The starting design was a nanobody that sat with its CDR3 loop along the strands of its target, large ribosomal subunit protein bL21 from an unclassified Planctomycetota bacterium. All structures and binding effects described here were predicted by computation, not measured.

Target sequence: MYAVVDINSRQYIVEEGQRLLVDLQQDSPGESVEFDRVLLLGGQDDGTVVGKPTIEGAKVVADIVDHQRLKKIQVRTYKRRKNFRRHKGHRQPMTEVQISKIVTP

Starting nanobody: QVQLQESGGGLVQAGGSLRLSCAASGSNTNFDYMDWDRQAPGKQRELVATISSGGNTDYADSVKGRFTISRDNAKNTVYLQMNSLKPEDTAVYYCNAERDYPGLMGGGYWGQGTQVTVSS

Backbone model:
């Protein structure tokens, strides 16, 4: 099961157990945050649920891991097609979260 | 859930070799990218090597020519062969796996890490 969630006008596709790097959250490490703008739920036995634009009652629960700039060294990044690493290694304050739960309605 | 488990770390003298393994288990282990990252004490985590599902590889400049990433799709396992090790390679090595979804930002799964210590 996966969810598409809108966080600060970016769309993330998430699964339970994943870590994400998102724009800085105000919560402290060790606390939880809920993202409630769930646009889509998929990979379920009974098919895909699409929001209009959001799915009421759905949310993604994540634990705050750290507020540091987590930065991968740029390893010939053209092959990964990943926009995240093109950031030249600055500097935007970011929050690493770990997805603990995808709550369905 | 997907779980990643690293192994093969240890203590080795400079100039030596180690081979790290990362086994992926759980449902839906078809990843587009698998990476090795490392973090030395007091330093930021850095990407060391990456391999795509198509077999394309890339490396940090600091390890290029010394490290080789490979994967065994039948075992859902990625390897890092580390040759000509230097004390500067001392770090905790983490396995990471990601799926690529065009137009969306994604996350990754991380292992617990395995310690590599290179003595002079």
């Amino acid at each position: 099961m996966y969810a598409v969630v809108d966080i600060n006008s970016r769309q993330y596709i998430v699964e339970e157990g994943q870590r994400l790097l998102v724009d800085l959250q105000q919560d402290s490490p060790g606390e939880s945050v809920e993202f409630d703008r769930v646009l889509l739920l998929g990979g379920q036995d009974d098919g895909t649920v699409v929001g209009k634009p959001t799915i009421e009652g759905a949310k993604v629960v994540a634990d705050i891991v750290d507020h540091q700039r987590l930065k991968k060294i740029q390893v010939r990044t053209y092959k990964r097609r990943k926009n995240f690493r093109r950031h030249k290694g600055h500097r935007q304050p970011m929050t690493e979260v770990q997805i603990s739960k995808i709550v369905t309605p | 859930q997907v779980q990643l488990q690293e192994s093969g770390g240890g203590l080795v003298q400079a100039g030596g070799s180690l081979r790290l393994s990362c086994a992926a288990s759980g449902s839906n282990t078809n990843f587009d990218y698998m990476d090795w990252d490392r973090q030395a004490p007091g330093k930021q985590r850095e990407l060391v090597a990456t391999i795509s599902s198509g077999g394309n590889t890339d490396y940090a400049d600091s390890v290029k020519g010394r490290f080789t990433i490979s994967r065994d799709n039948a075992k859902n396992t990625v390897y890092l062969q580390m040759n000509s090790l230097k004390p500067e390679d001392t770090a905790v090595y983490y396995c990471n796996a990601e799926r690529d979804y065009p137009g969306l930002m994604g996350g990754g799964y991380w292992g617990q890490g395995t310690q590599v210590t290179v003595s002079s």

With residues numbered sequentially along each chain, rather than by an antibody scheme, binder Met105 made backbone hydrogen bonds with target Gln11 and Ile13, and binder Gly108 did so with target Arg19. Binder Tyr101 and Leu104 covered target Ile13, while binder Arg99 and Tyr109 engaged target Glu15. At a second, basic patch, binder Asp35, Glu98 and Asp100 formed salt bridges with target Lys72, Arg80 and Arg81, respectively. Each mutant of the nanobody was made from and compared with the parent sequence, meaning the best design up to that point.

The first mutant combined Arg99Asn and Gly106Asn in CDR3. Arg99 had formed a salt bridge with target Glu15, and Gly106 had grazed target Ile13 and Leu20. The mutant came out far behind in the prediction and could not be placed reliably. Losing the charge pair or crowding the target strands could each have been responsible.

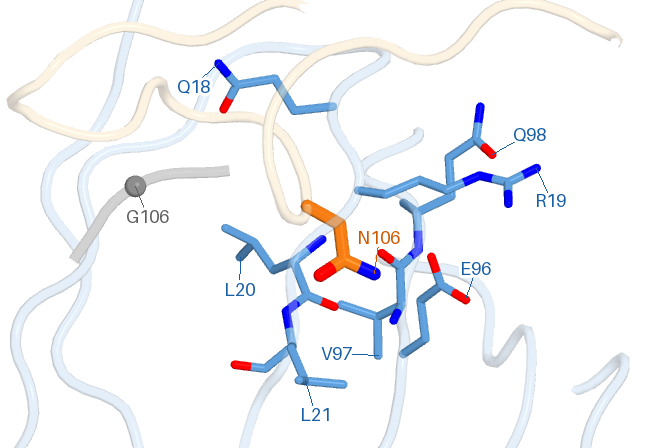
Gly106Asn overlaid on the parent's pose near target Gln18, Arg19 and Leu20, with the old residue gray, the new one orange and the target blue. Here and below, any dashes link polar atoms that lie close in one sampled model; a bond that most other predictions lack is treated as absent in the text.

Thr50Met changed a CDR2 residue that had brushed target Val75, while Arg99Gln replaced the partner of target Glu15. This was a poorer predicted binder, with an uncertain pose. Neither glutamine nor asparagine is charged, so the two results together suggested that the salt bridge mattered, although neither isolated it.

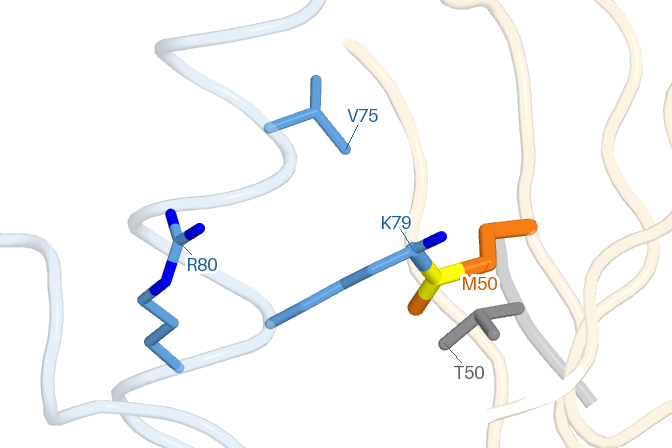
Thr50Met beside target Val75, Lys79 and Arg80.

Gly106Glu came with Tyr109Lys. Gly106 had lain just within reach of target Ile13 and Leu20; Tyr109 had rested against target Glu15, Gly17 and Gln18, hydrogen-bonding to Glu15. The prediction put this mutant far behind. No dependable complex emerged, perhaps because lysine could not replace a flat ring, or because glutamate brought charge near hydrophobic side chains.

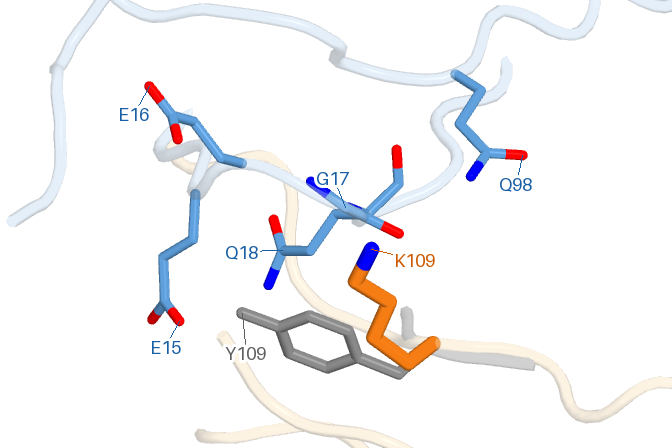
Tyr109Lys overlaid on the parent's pose near target Glu15, Gly17 and Gln18.

Tyr33Arg replaced a CDR1 ring that had leaned on target Arg80, and Asn56His altered a CDR2 residue that had skimmed target Lys79. The mutant came out about level in the prediction and was not kept. The pose shifted, and neither new residue held a steady contact, suggesting that the old contacts were dispensable.

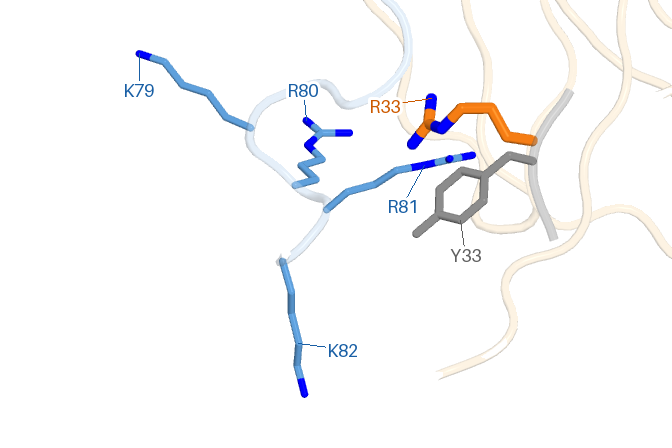
Tyr33Arg with target Lys79, Arg80, Arg81 and Lys82.

Gly108Thr and Tyr109Val changed adjacent CDR3 residues, the first paired with the backbone of target Arg19 and the second lying over target Glu15, Gly17 and Gln18. The result was a much poorer predicted binder with no trustworthy placement. Valine may have been too small to cover the ring's footprint, and two side chains that branch next to the backbone may have strained the loop.

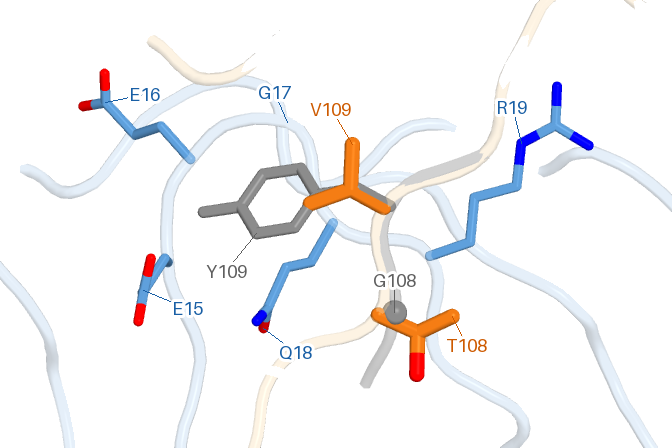
Tyr109Val and Gly108Thr overlaid on the parent's pose near target Glu15, Gly17, Gln18 and Arg19.

Tyr33Glu changed the CDR1 neighbor of target Arg80, together with Asp58Met at a CDR2 position that had no stable contact. Predicted binding was essentially unchanged, and the parent sequence stayed. Glu33 formed salt bridges with target Lys79 and Arg80, and Met58 grazed that lysine. The new charge pairs may only have repaid the cost of shedding water and losing the ring.

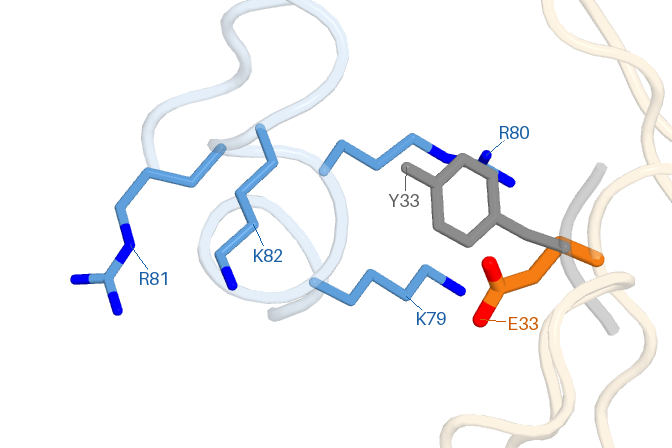
Tyr33Glu beside target Lys79, Arg80, Arg81 and Lys82.

In CDR3, Glu98Asp shortened the acid that had paired with target Arg80, and Gly108Gln added a side chain where the backbone had bonded to target Arg19. This mutant came out far behind in the prediction, and its pose was unresolved. Aspartate might have fallen short of its partner, or glutamine might have disturbed the backbone pairing.

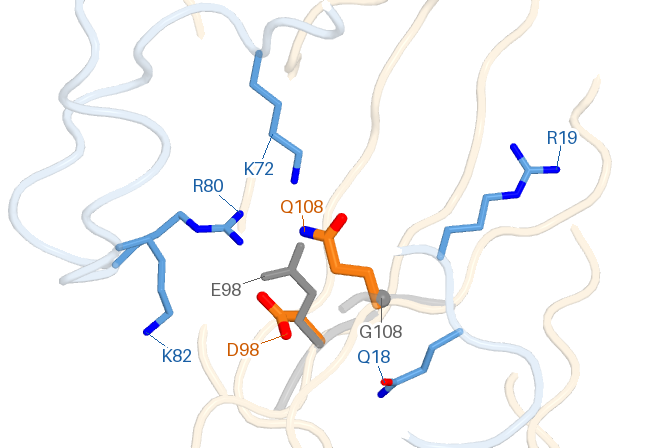
Gly108Gln and Glu98Asp overlaid on the parent's pose near target Arg19, Lys72 and Arg80.

Gly108Ser was combined with Tyr109Phe. Gly108 had held target Arg19 through its backbone, while Tyr109 had covered target Glu15, Gly17 and Gln18 and hydrogen-bonded to the glutamate. The mutant was a better predicted binder and became the parent sequence. Ser108 kept the backbone bond, and Phe109 covered the same three residues without the hydrogen bond, so the ring apparently mattered more than its hydroxyl. No new contact explained the gain, though serine, being less flexible than glycine, may have steadied the loop.

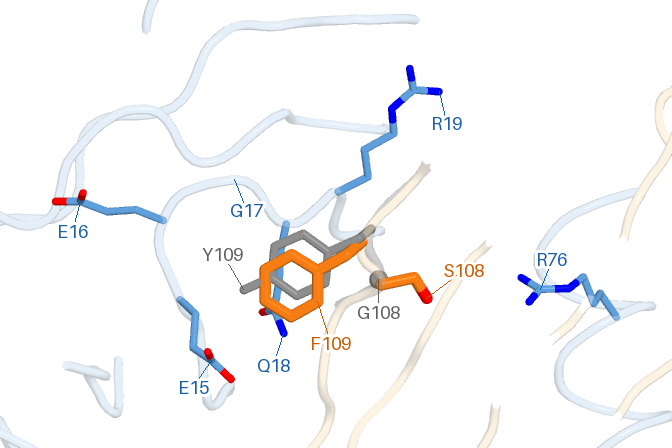
Tyr109Phe and Gly108Ser beside target Glu15, Gly17, Gln18 and Arg19.

Tyr101Trp enlarged a CDR3 ring that had rested on target Ile13, and Gly106Thr replaced the glycine that had lightly touched target Ile13 and Leu20. The pair came out ahead in the prediction, and both edits were carried forward. In a shifted pose, Trp101 lay against target Tyr2 as well as Ile13, Thr106 hydrogen-bonded to the backbone of that isoleucine, and binder Asp35 gained a salt bridge with target Arg81. The broader ring and the added hydrogen bond were both plausible contributors, but their shares could not be separated.

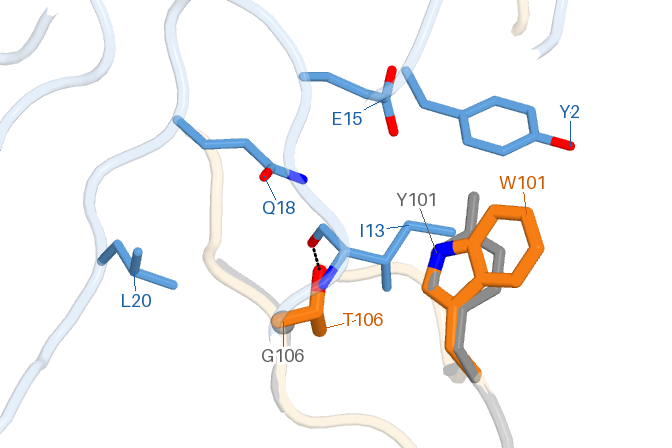
Tyr101Trp and Gly106Thr with target Tyr2, Ile13 and Leu20.

Next came Asp58His, at a CDR2 position with no lasting contact, and Gly107Leu, where the CDR3 glycine had skimmed target Ile13, Gln18, Arg19 and Leu20. The prediction placed this mutant far behind and gave it no reliable pose. With four target residues already close by, there was probably little room for a leucine.

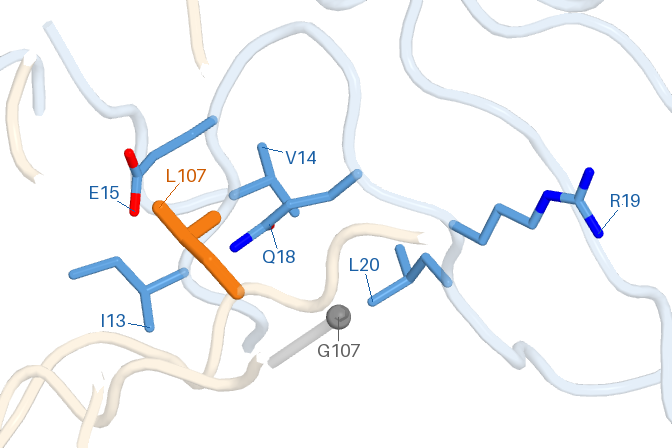
Gly107Leu overlaid on the parent's pose among target Ile13, Gln18, Arg19 and Leu20.

Tyr33Asn was paired with Thr106Ser. By then Tyr33 only brushed target Arg80, whereas Thr106 was bonded to the backbone of target Ile13. This was a much poorer predicted binder, and where it sat was uncertain. Serine keeps threonine's hydroxyl but lacks its methyl group, which may have filled space or oriented the hydrogen bond. The earlier tolerance of changes at position 33 pointed the same way, without ruling out an effect of the asparagine.

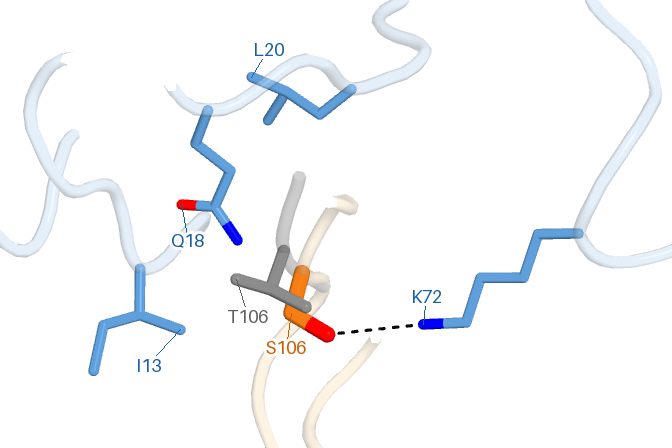
Thr106Ser near target Ile13, Gln18 and Leu20.

Met105Trp and Ser108His changed two CDR3 residues that paired with the target's backbone. Met105 had bonded to target Gln11 and Ile13 while leaning on Tyr12, and Ser108 had bonded to target Arg19. The mutant came out behind in the prediction. All those contacts survived, and Trp105 also reached target Arg10, but the pose moved and binder Gln44 lost its contact with target Lys71. Accommodating the larger side chains may have cost more than the extra contact returned.

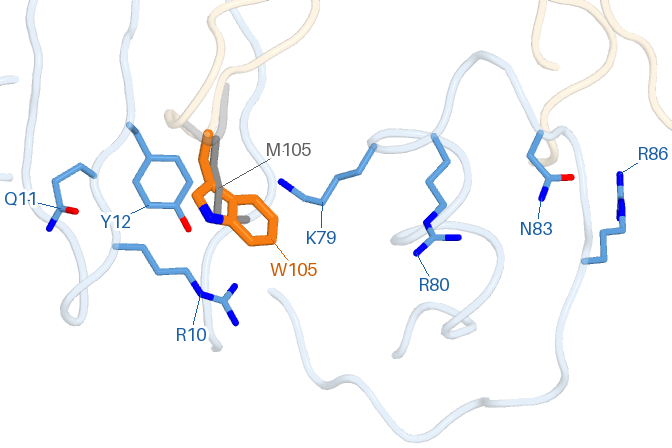
Met105Trp, in the mutant with Ser108His, beside target Arg10, Gln11 and Tyr12.

Met105Trp was then combined with Ser108Tyr, again replacing the methionine on target Tyr12 and the serine opposite target Arg19. It too was a poorer predicted binder. Trp105 behaved as before, and Tyr108 kept its backbone bond, lay along target Arg19 and hydrogen-bonded to target Glu96. As the pose shifted, binder Glu98 and Leu104 gained contacts with target Arg76 and Val4, respectively, but binder Asp35, Gln44 and Arg99 lost a salt bridge with target Arg81, packing on Lys71 and packing on Glu15. The losses seemed to outweigh the gains, though the tryptophan shared by both mutants was never tested alone.

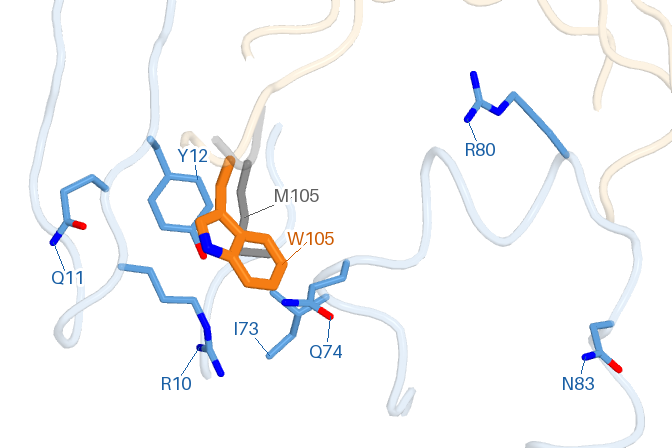
Met105Trp, in the mutant with Ser108Tyr, beside target Arg10, Gln11 and Tyr12.

Asp35Asn neutralized the CDR1 acid that had paired with target Arg81, and Asn56Ser changed a CDR2 residue that no longer had a steady contact. This mutant came out ahead in the prediction and became the parent sequence. The pose shifted, leaving Asn35 just touching target Arg76. Binder Thr106 now packed against target Ile13, while binder Met105 lost its backbone bond to target Gln11. These contacts did not clearly explain the gain, which may have come from the overall reseating.

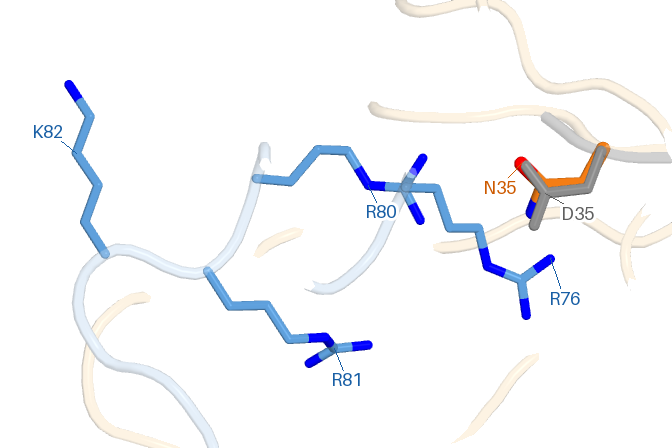
Asp35Asn with target Arg76, Arg80, Arg81 and Lys82.

Asn35Ser altered that light contact with target Arg76, and Phe109Val replaced the ring lying on target Glu15, Gly17 and Gln18. The mutant fell far behind in the prediction. Ser35 had no stable partner, and Val109 only grazed target Gln18. In the altered pose, binder Tyr33 engaged target Arg80 and Arg81, and binder Leu104 reached target Val4. However, binder Arg99 and Trp101 stopped packing on target Glu15 and Tyr2, and binder Thr106 lost its hydrogen bond. The ring had probably helped to hold the whole loop in place.

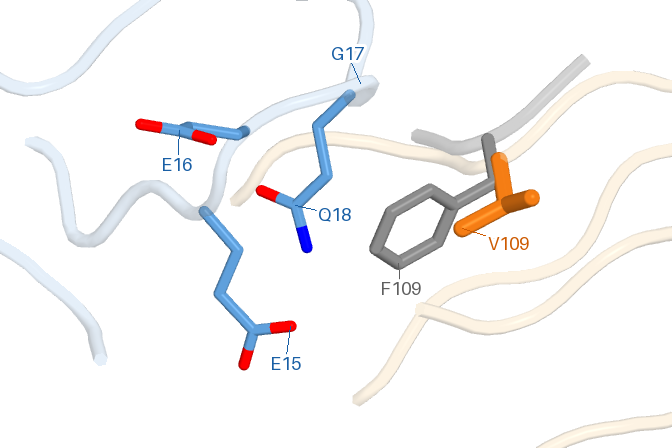
Phe109Val beside target Glu15, Glu16, Gly17 and Gln18.

Glu98Pro replaced an acid that by then formed a salt bridge with target Arg76, while Phe109Leu changed the cover over target Glu15, Gly17 and Gln18. This was a much poorer predicted binder that could not be positioned with confidence. Proline removed a charge and restricted the backbone, and leucine, though hydrophobic, lacked a flat face. Either could have been the cause.

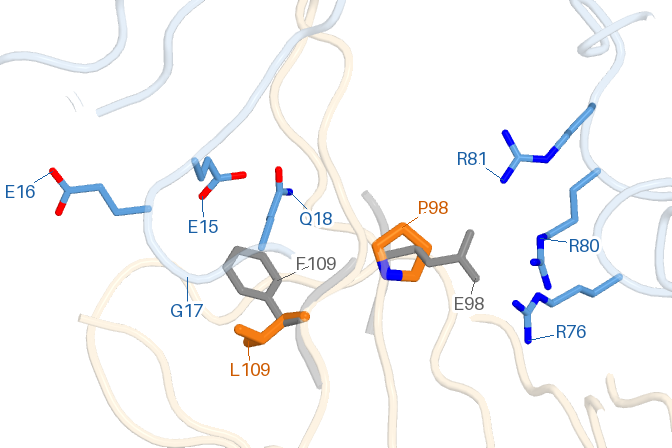
Phe109Leu and Glu98Pro overlaid on the parent's pose near target Glu15, Gly17, Gln18 and Arg76.

The best design overall carried Asp35Asn, Asn56Ser, Tyr101Trp, Gly106Thr, Gly108Ser and Tyr109Phe. It came out far ahead of the starting design in the prediction, with a confidently modelled interface.

Final nanobody: QVQLQESGGGLVQAGGSLRLSCAASGSNTNFDYMNWDRQAPGKQRELVATISSGGSTDYADSVKGRFTISRDNAKNTVYLQMNSLKPEDTAVYYCNAERDWPGLMTGSFWGQGTQVTVSS

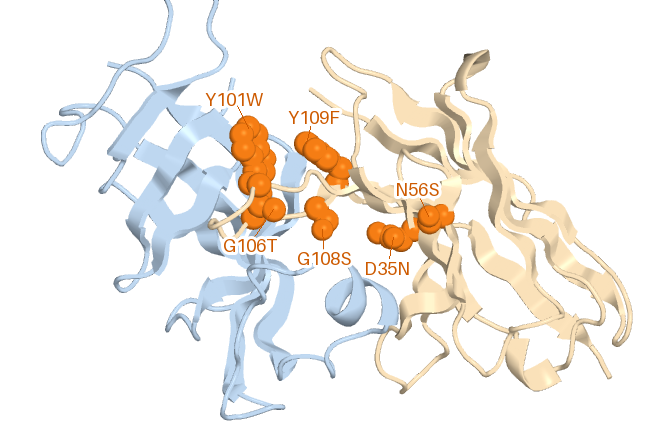
The final complex, with the target pale blue, the binder pale orange and the side chains that differ from the start as orange spheres.

Taken together, the predictions favored a CDR3 that paired its backbone with target Ile13 and Arg19 through binder positions 105 and 108. The preferred stretch had methionine at 105, threonine at 106, glycine at 107 and a small serine at 108. Aromatic rings flanked it, with binder Trp101 on target Tyr2 and Ile13, and binder Phe109 over target Glu15, Gly17 and Gln18. Charge pairs completed the site, with binder Arg99 facing target Glu15, binder Glu98 and Asp37 facing target Arg76, and binder Arg45 facing target Glu96.

Because edits always came in pairs, the lessons for single positions remained inferences. With that caution, the predictions disfavored mutants that lost the ring at 109, the positive charge at 99 or the glutamate at 98, or that added bulk to the preferred stretch from 105 to 108. They also gave no clear reward for extra salt bridges from CDR1 to the target's basic patch, and favored keeping CDR3 snugly seated over simply adding contacts.